Designing a minibinder against a DUF7402 domain-containing protein

The target is a DUF7402 domain-containing protein from Actinomycetes.

Target sequence: MTNLALSATAACSYTSAWESCAAINNGDEPASSNIGAANDGTRWGTWPQTGTQWAELQWSSAQSVSKAQVYFFDDEGGIDMPSAWKLQYWNGSAYVDVPGASAYTLTKNAYNTVTFTATSTTRLRVQLTATGTSSLGLLEVKAYS

Starting binder sequence: NREQKLQQLQQELEAIEQAMRERRNKKRDKFHKGGDPSAFFNKRERNMGRFLKEQIRELEKQQ

A model of the two together, with the target as the first chain:
């Protein structure tokens, strides 16, 4: 299966100055959720923002997507695992939840895989709900047809 | 733009410095009341503060 994320452009609601939105699809496979601060381009993070945040994959032409994997960044400090997350797609006028989604798991130190009804779109968004007043982050997002 | 980036860097630096002050104050309170002074400062916050100061300096040089 081909990872469609590698041909996408990343966009994010907010990115801390020492983090990178492009980390979500740069192909660097994470070793764990807490990978430290020294590696430029390896993680996306939103500190010190609170509340809901998002990161998304954007394609120049529509892709058929039915599966995604996300790896959360948790620095064991200001950035924490989300309390909830979901996938949304751009339908031409709004972001709407992907149909028929499997469980949105919250496993640290692993990819969290969600399958859903095949959806043709130019944008696939990961929406994250904060835990308490923590910030949020991602190490990698993958997408498949 | 450069102005928006400077504002972001300054806000993040202020947030880091506030977080470090709050940790220092908790450590001082413990020590003053006979608590253990070995409370840890967050290394990540210090590294990010240094990075932010460097980035601000670089953008200001471009004025």

All structures and outcomes described here are computed predictions, and none has been checked by experiment.

Variant 1. L52F changes a leucine in the binder's second helix that rests against target W18. The variant comes out far behind the parent sequence (the best design so far) in the prediction and is dropped. It has no reliable bound position, so its contacts are unknown. A rigid ring may fit beside W18 less well than leucine does.

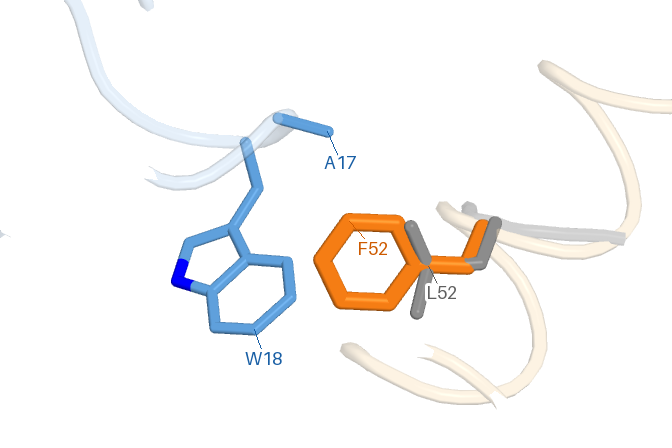
L52F overlaid on the parent's pose near target A17 and W18, with the old side chain gray, the new one orange and target residues blue. Throughout, dashed lines are the polar contacts of just the one model drawn; the discussion ignores those that don't recur across predictions.

Variant 2. K5N replaces a first-helix lysine that only grazes target A17. The mutation is predicted to be very harmful, and the binder can no longer be placed with confidence. So faint a contact does not explain this, though asparagine's poor helix-forming tendency may contribute.

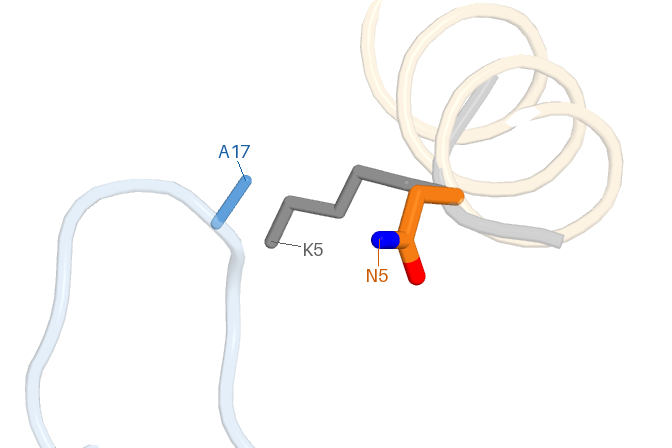
K5N overlaid on the parent's pose, beside target A17.

Variant 3. I16V trims a methyl group from a first-helix residue lying against target W18 and W47. This variant is expected to be a stronger binder and becomes the parent sequence. Valine still reaches both tryptophans, so the smaller hydrophobic side chain may simply sit more comfortably against their rings.

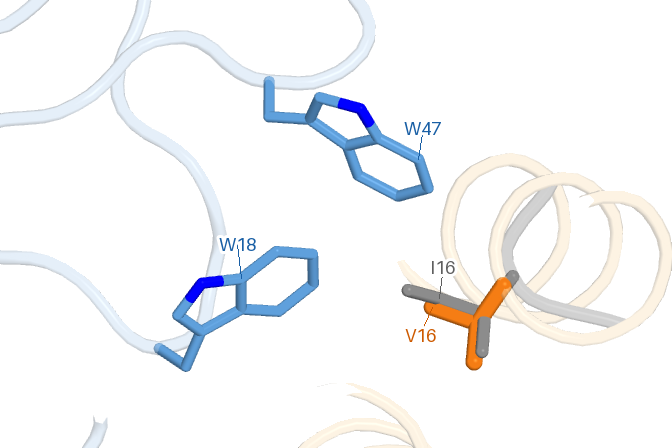
I16V with target W18 and W47.

Variant 4. Q8H alters a first-helix glutamine that leans on target Y14 and hydrogen-bonds to the backbone of target T15. The prediction puts it far behind, and Q8 stays. No dependable complex emerges. Histidine can also form hydrogen bonds, but its stiff ring probably cannot reproduce the reach and angle of the glutamine amide.

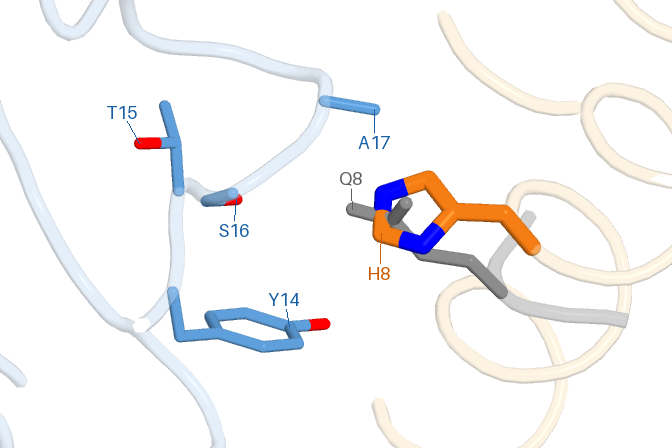
Q8H beside target Y14, T15, S16 and A17.

Variant 5. E12D shortens a first-helix glutamate that hydrogen-bonds to target Y14 and the backbone of target A17, while touching target S16 and W18. A much weaker binder is expected, with no well-defined binding mode, so E12 is kept. Since the charge is unchanged, length is the likely issue: aspartate may fall short of these partners.

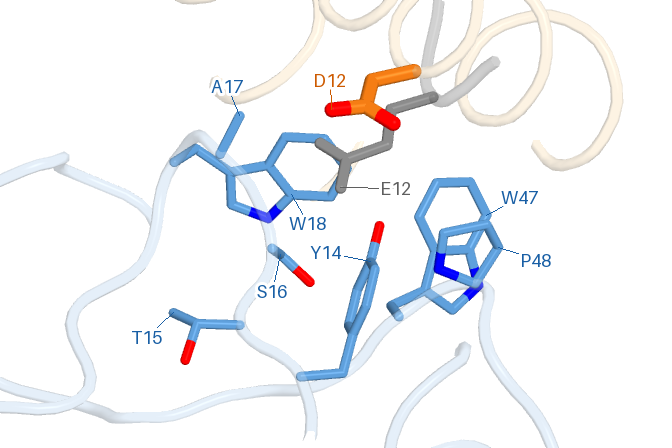
E12D with target Y14 to W18, W47 and P48.

Variant 6. Q8G/E12R/F41P changes both binder residues that hydrogen-bond to the target's Y14–A17 loop, plus a second-helix phenylalanine with no lasting target contact. The combination is predicted to be very harmful and is discarded, its placement uncertain. Losing the amide, reversing a charge and putting proline in a helix are all plausible causes that cannot be separated here.

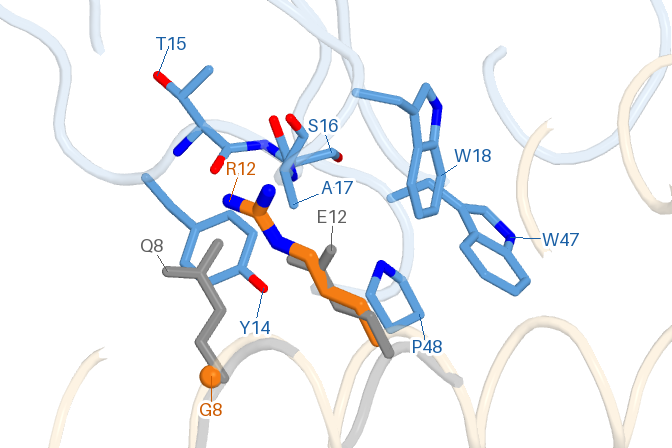
E12R and Q8G overlaid on the parent's pose, with target Y14 to W18, W47 and P48.

Variant 7. L52R puts a long, charged side chain in place of the leucine on target W18. It falls far behind in the prediction, without a trustworthy pose, and is set aside. Together with L52F, this suggests that the site prefers a moderately sized aliphatic group.

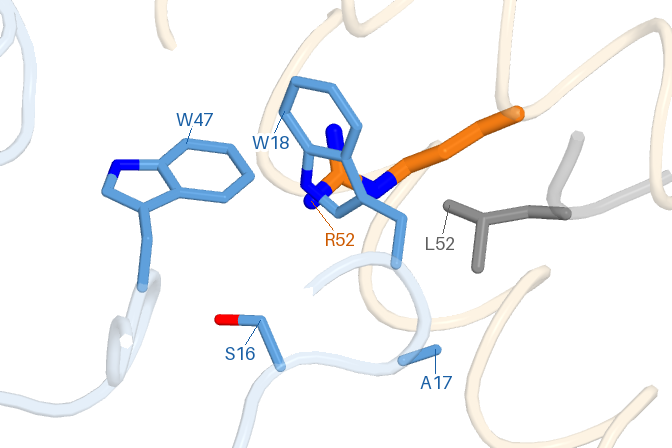
L52R near target S16, A17, W18 and W47.

Variant 8. In A19R/R44Q/F51Y, the first-helix alanine has no steady contact with the target. Binder R44, in the second helix, forms salt bridges with target E19 and D75, touches target A37 and lies near the like-charged target R43. Binder F51, in the same helix, covers target A17 and W18. The variant is expected to be a much weaker binder and is not kept. With no credible complex to inspect, the loss cannot be assigned to any one mutation.

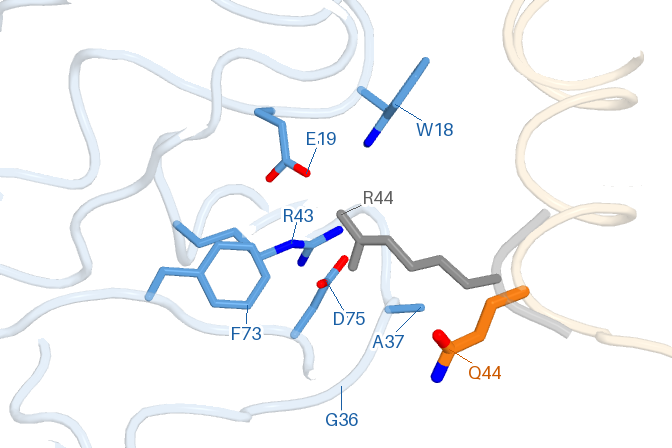
R44Q overlaid on the parent's pose, with target W18, E19, G36, A37, R43, F73 and D75.

Variant 9. A15V enlarges a first-helix alanine that sits against target W47 and P48. It comes out behind in the prediction, so alanine remains. Valine touches the same residues, and its branched side chain probably crowds a spot suited to a methyl group.

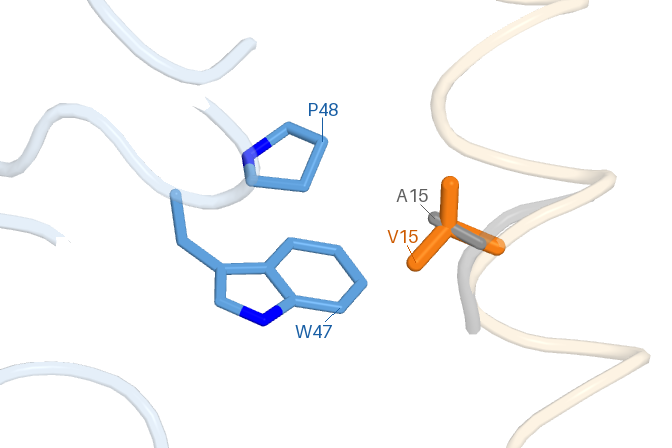
A15V against target W47 and P48.

Variant 10. Q8K/R44Y/F51L replaces the glutamine bonded to target T15, the arginine paired with target E19 and D75, and the ring on target A17 and W18. These mutations together are predicted to be very harmful and are dropped. The binder finds no convincing position. Losing Q8 could be enough, judging by Q8H, but the other changes may add to it.

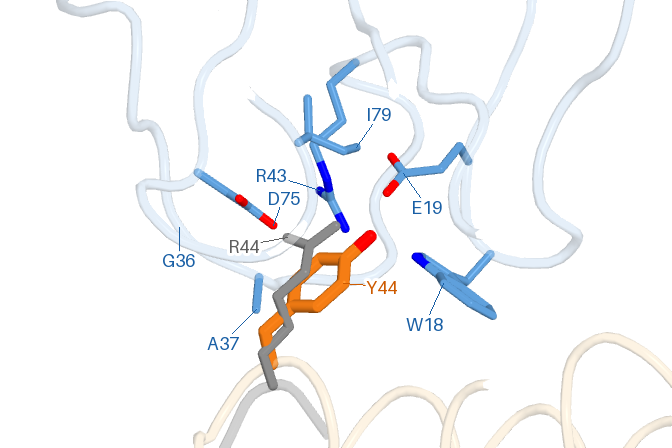
R44Y overlaid on the parent's pose, with target W18, E19, G36, A37, R43, D75 and I79.

Variant 11. Q4A/R44Q/N47D removes the arginine that pairs with target E19 and D75, and changes a residue in each helix that makes no steady target contact. The variant comes out ahead in the prediction, and all three mutations enter the parent sequence. None of the new residues holds a contact with the target, so the salt bridges appear dispensable. Less repulsion from target R43, or a steadier first helix with alanine, might help, but no single mutation can be credited. In hindsight, A19R or F51Y is the likelier source of the loss in variant 8.

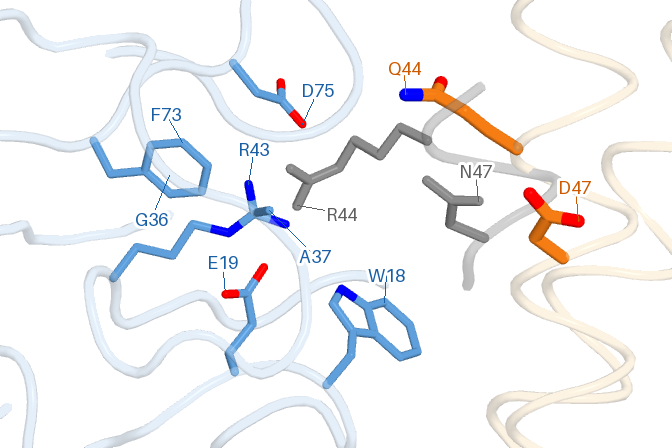
R44Q and N47D, with target W18, E19, G36, A37, R43, F73 and D75.

Variant 12. K26I/F31G/P37A changes two residues in the binder's connecting loop and a proline in its second helix, none in regular contact with the target. A much weaker binder is expected, and the parent sequence stands. The pose becomes unreliable, which lost contacts cannot explain. These residues may help hold the helices in their relative positions.

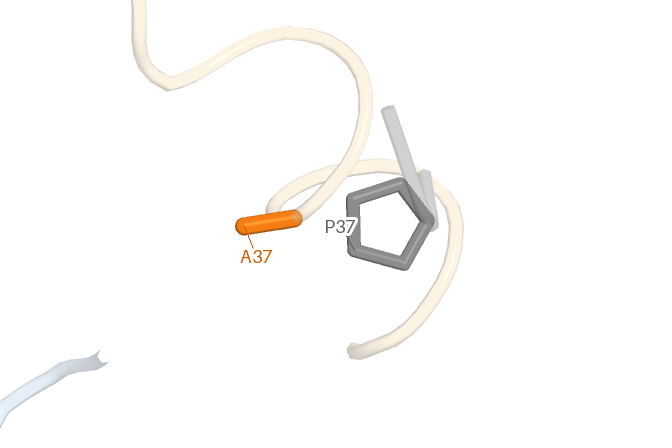
P37A overlaid on the parent's pose, with no target residue close enough to be drawn.

Variant 13. F51A removes the ring that, in the current parent sequence, lies against target A17, W18 and N39. The mutation is predicted to be very harmful and is rejected, with no secure docking position. A methyl group probably leaves too much of this surface uncovered.

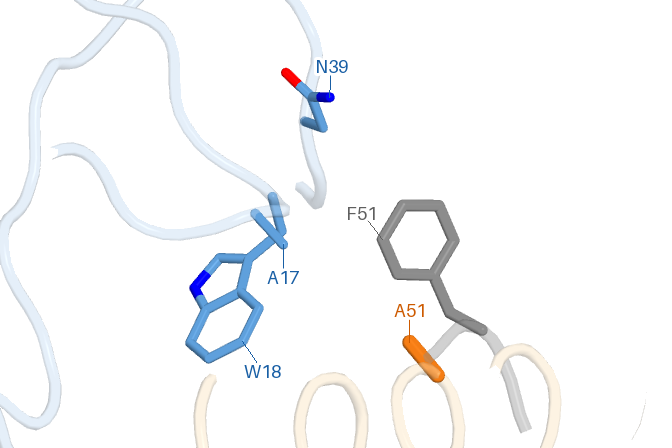
F51A with target A17, W18 and N39.

Variant 14. L9M swaps a first-helix leucine that just brushes target A17 for a more flexible hydrophobic residue. In the prediction it trails far behind, and L9 stays. The bound arrangement is uncertain, and the marginal contact offers little explanation. Leucine may instead support the binder's own packing.

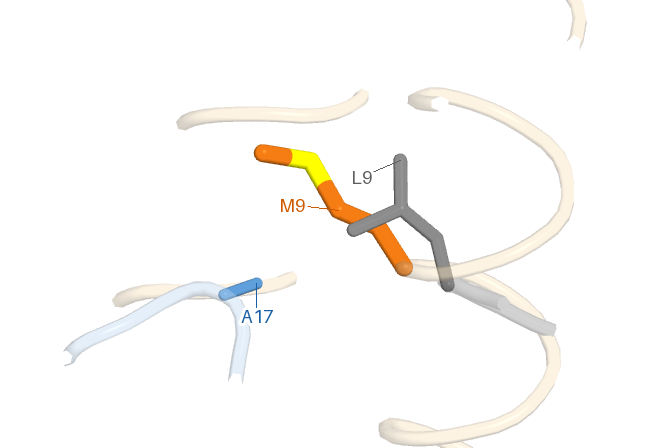
L9M beside target A17.

Variant 15. F41W enlarges the second-helix phenylalanine that has no lasting contact with the target. The mutation is predicted to be helpful and joins the parent sequence. Tryptophan now lies against target D75 and G77. Its larger ring probably spans a gap that phenylalanine could not, and glycine, having no side chain, leaves the target backbone accessible.

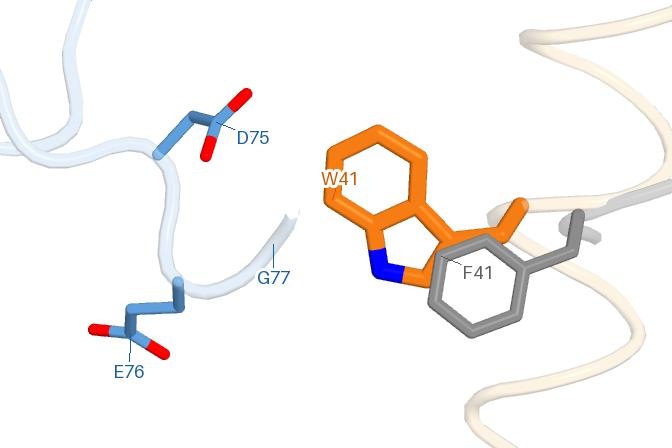
F41W with target D75, E76 and G77.

Variant 16. R28K exchanges one positive residue for another in the binder's loop, where arginine makes no steady target contact. The change is predicted to be harmless but brings no clear gain, so R28 is retained. Lysine does not engage the target either, which fits the neutral result.

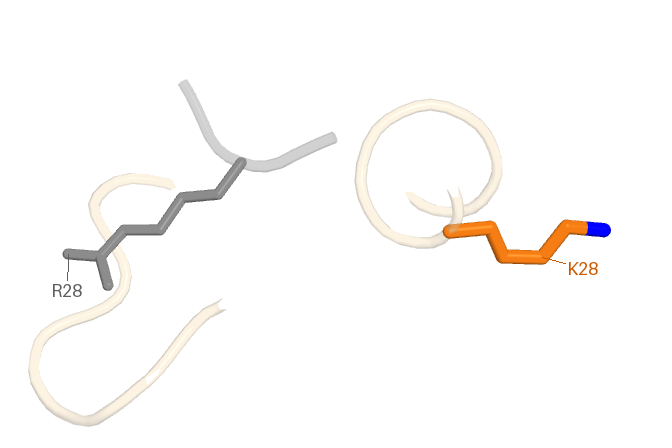
R28K, with the old binder overlaid on the new pose and no target residue close enough to be drawn.

Variant 17. E12Q/V16A/F51L neutralizes the glutamate bonded to target Y14 and A17, shrinks the valine now touching only target W47, and replaces the ring on target A17, W18 and N39. The variant is expected to be a far weaker binder and is not adopted. Its binding mode is unresolved. Each change could weaken an existing contact, and their shares are unknown.

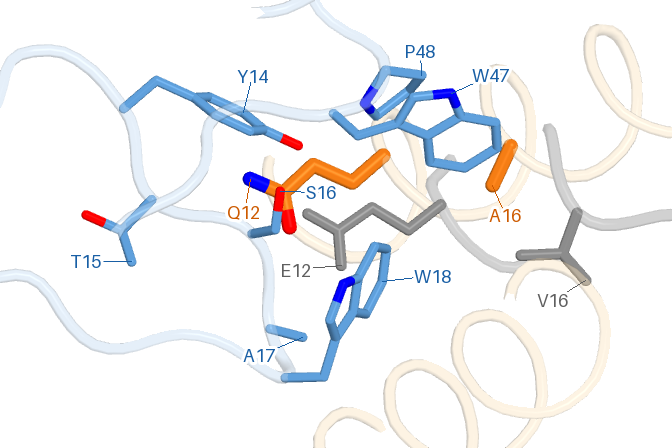
E12Q and V16A with target Y14 to W18, W47 and P48.

The best design overall is variant 15, which carries Q4A/I16V/F41W/R44Q/N47D. It comes out far ahead of the starting binder in the prediction, and its interface is modelled with confidence.

Final binder sequence: NREAKLQQLQQELEAVEQAMRERRNKKRDKFHKGGDPSAFWNKQERDMGRFLKEQIRELEKQQ

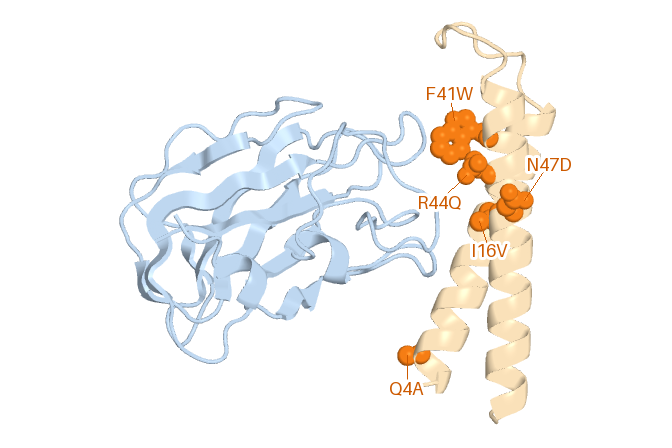
The final complex, with the target pale blue, the binder pale orange and the side chains that differ from the start as orange spheres.

The predictions favor a binder that combines precise hydrogen bonds with closely fitted nonpolar contacts on the target's loops. Binder Q8 and E12 bond to the target's Y14–A17 stretch, and even the conservative E12D fares badly. Target W47 and P48 suit small hydrophobic residues: binder A15 meets both, while V16 and A19 rest on W47. Target W18 is covered by binder M48 (never varied), an aromatic ring at 51 and leucine at 52. Binder W41 extends the interface to target D75 and G77, whereas salt bridges from binder position 44 appear unnecessary.

The predictions argue against replacing binder Q8 or E12, adding bulk at 15, removing the ring at 51, or putting phenylalanine or arginine at 52. They also advise caution where contacts are sparse, since K5N, L9M and K26I/F31G/P37A are all predicted to be very harmful.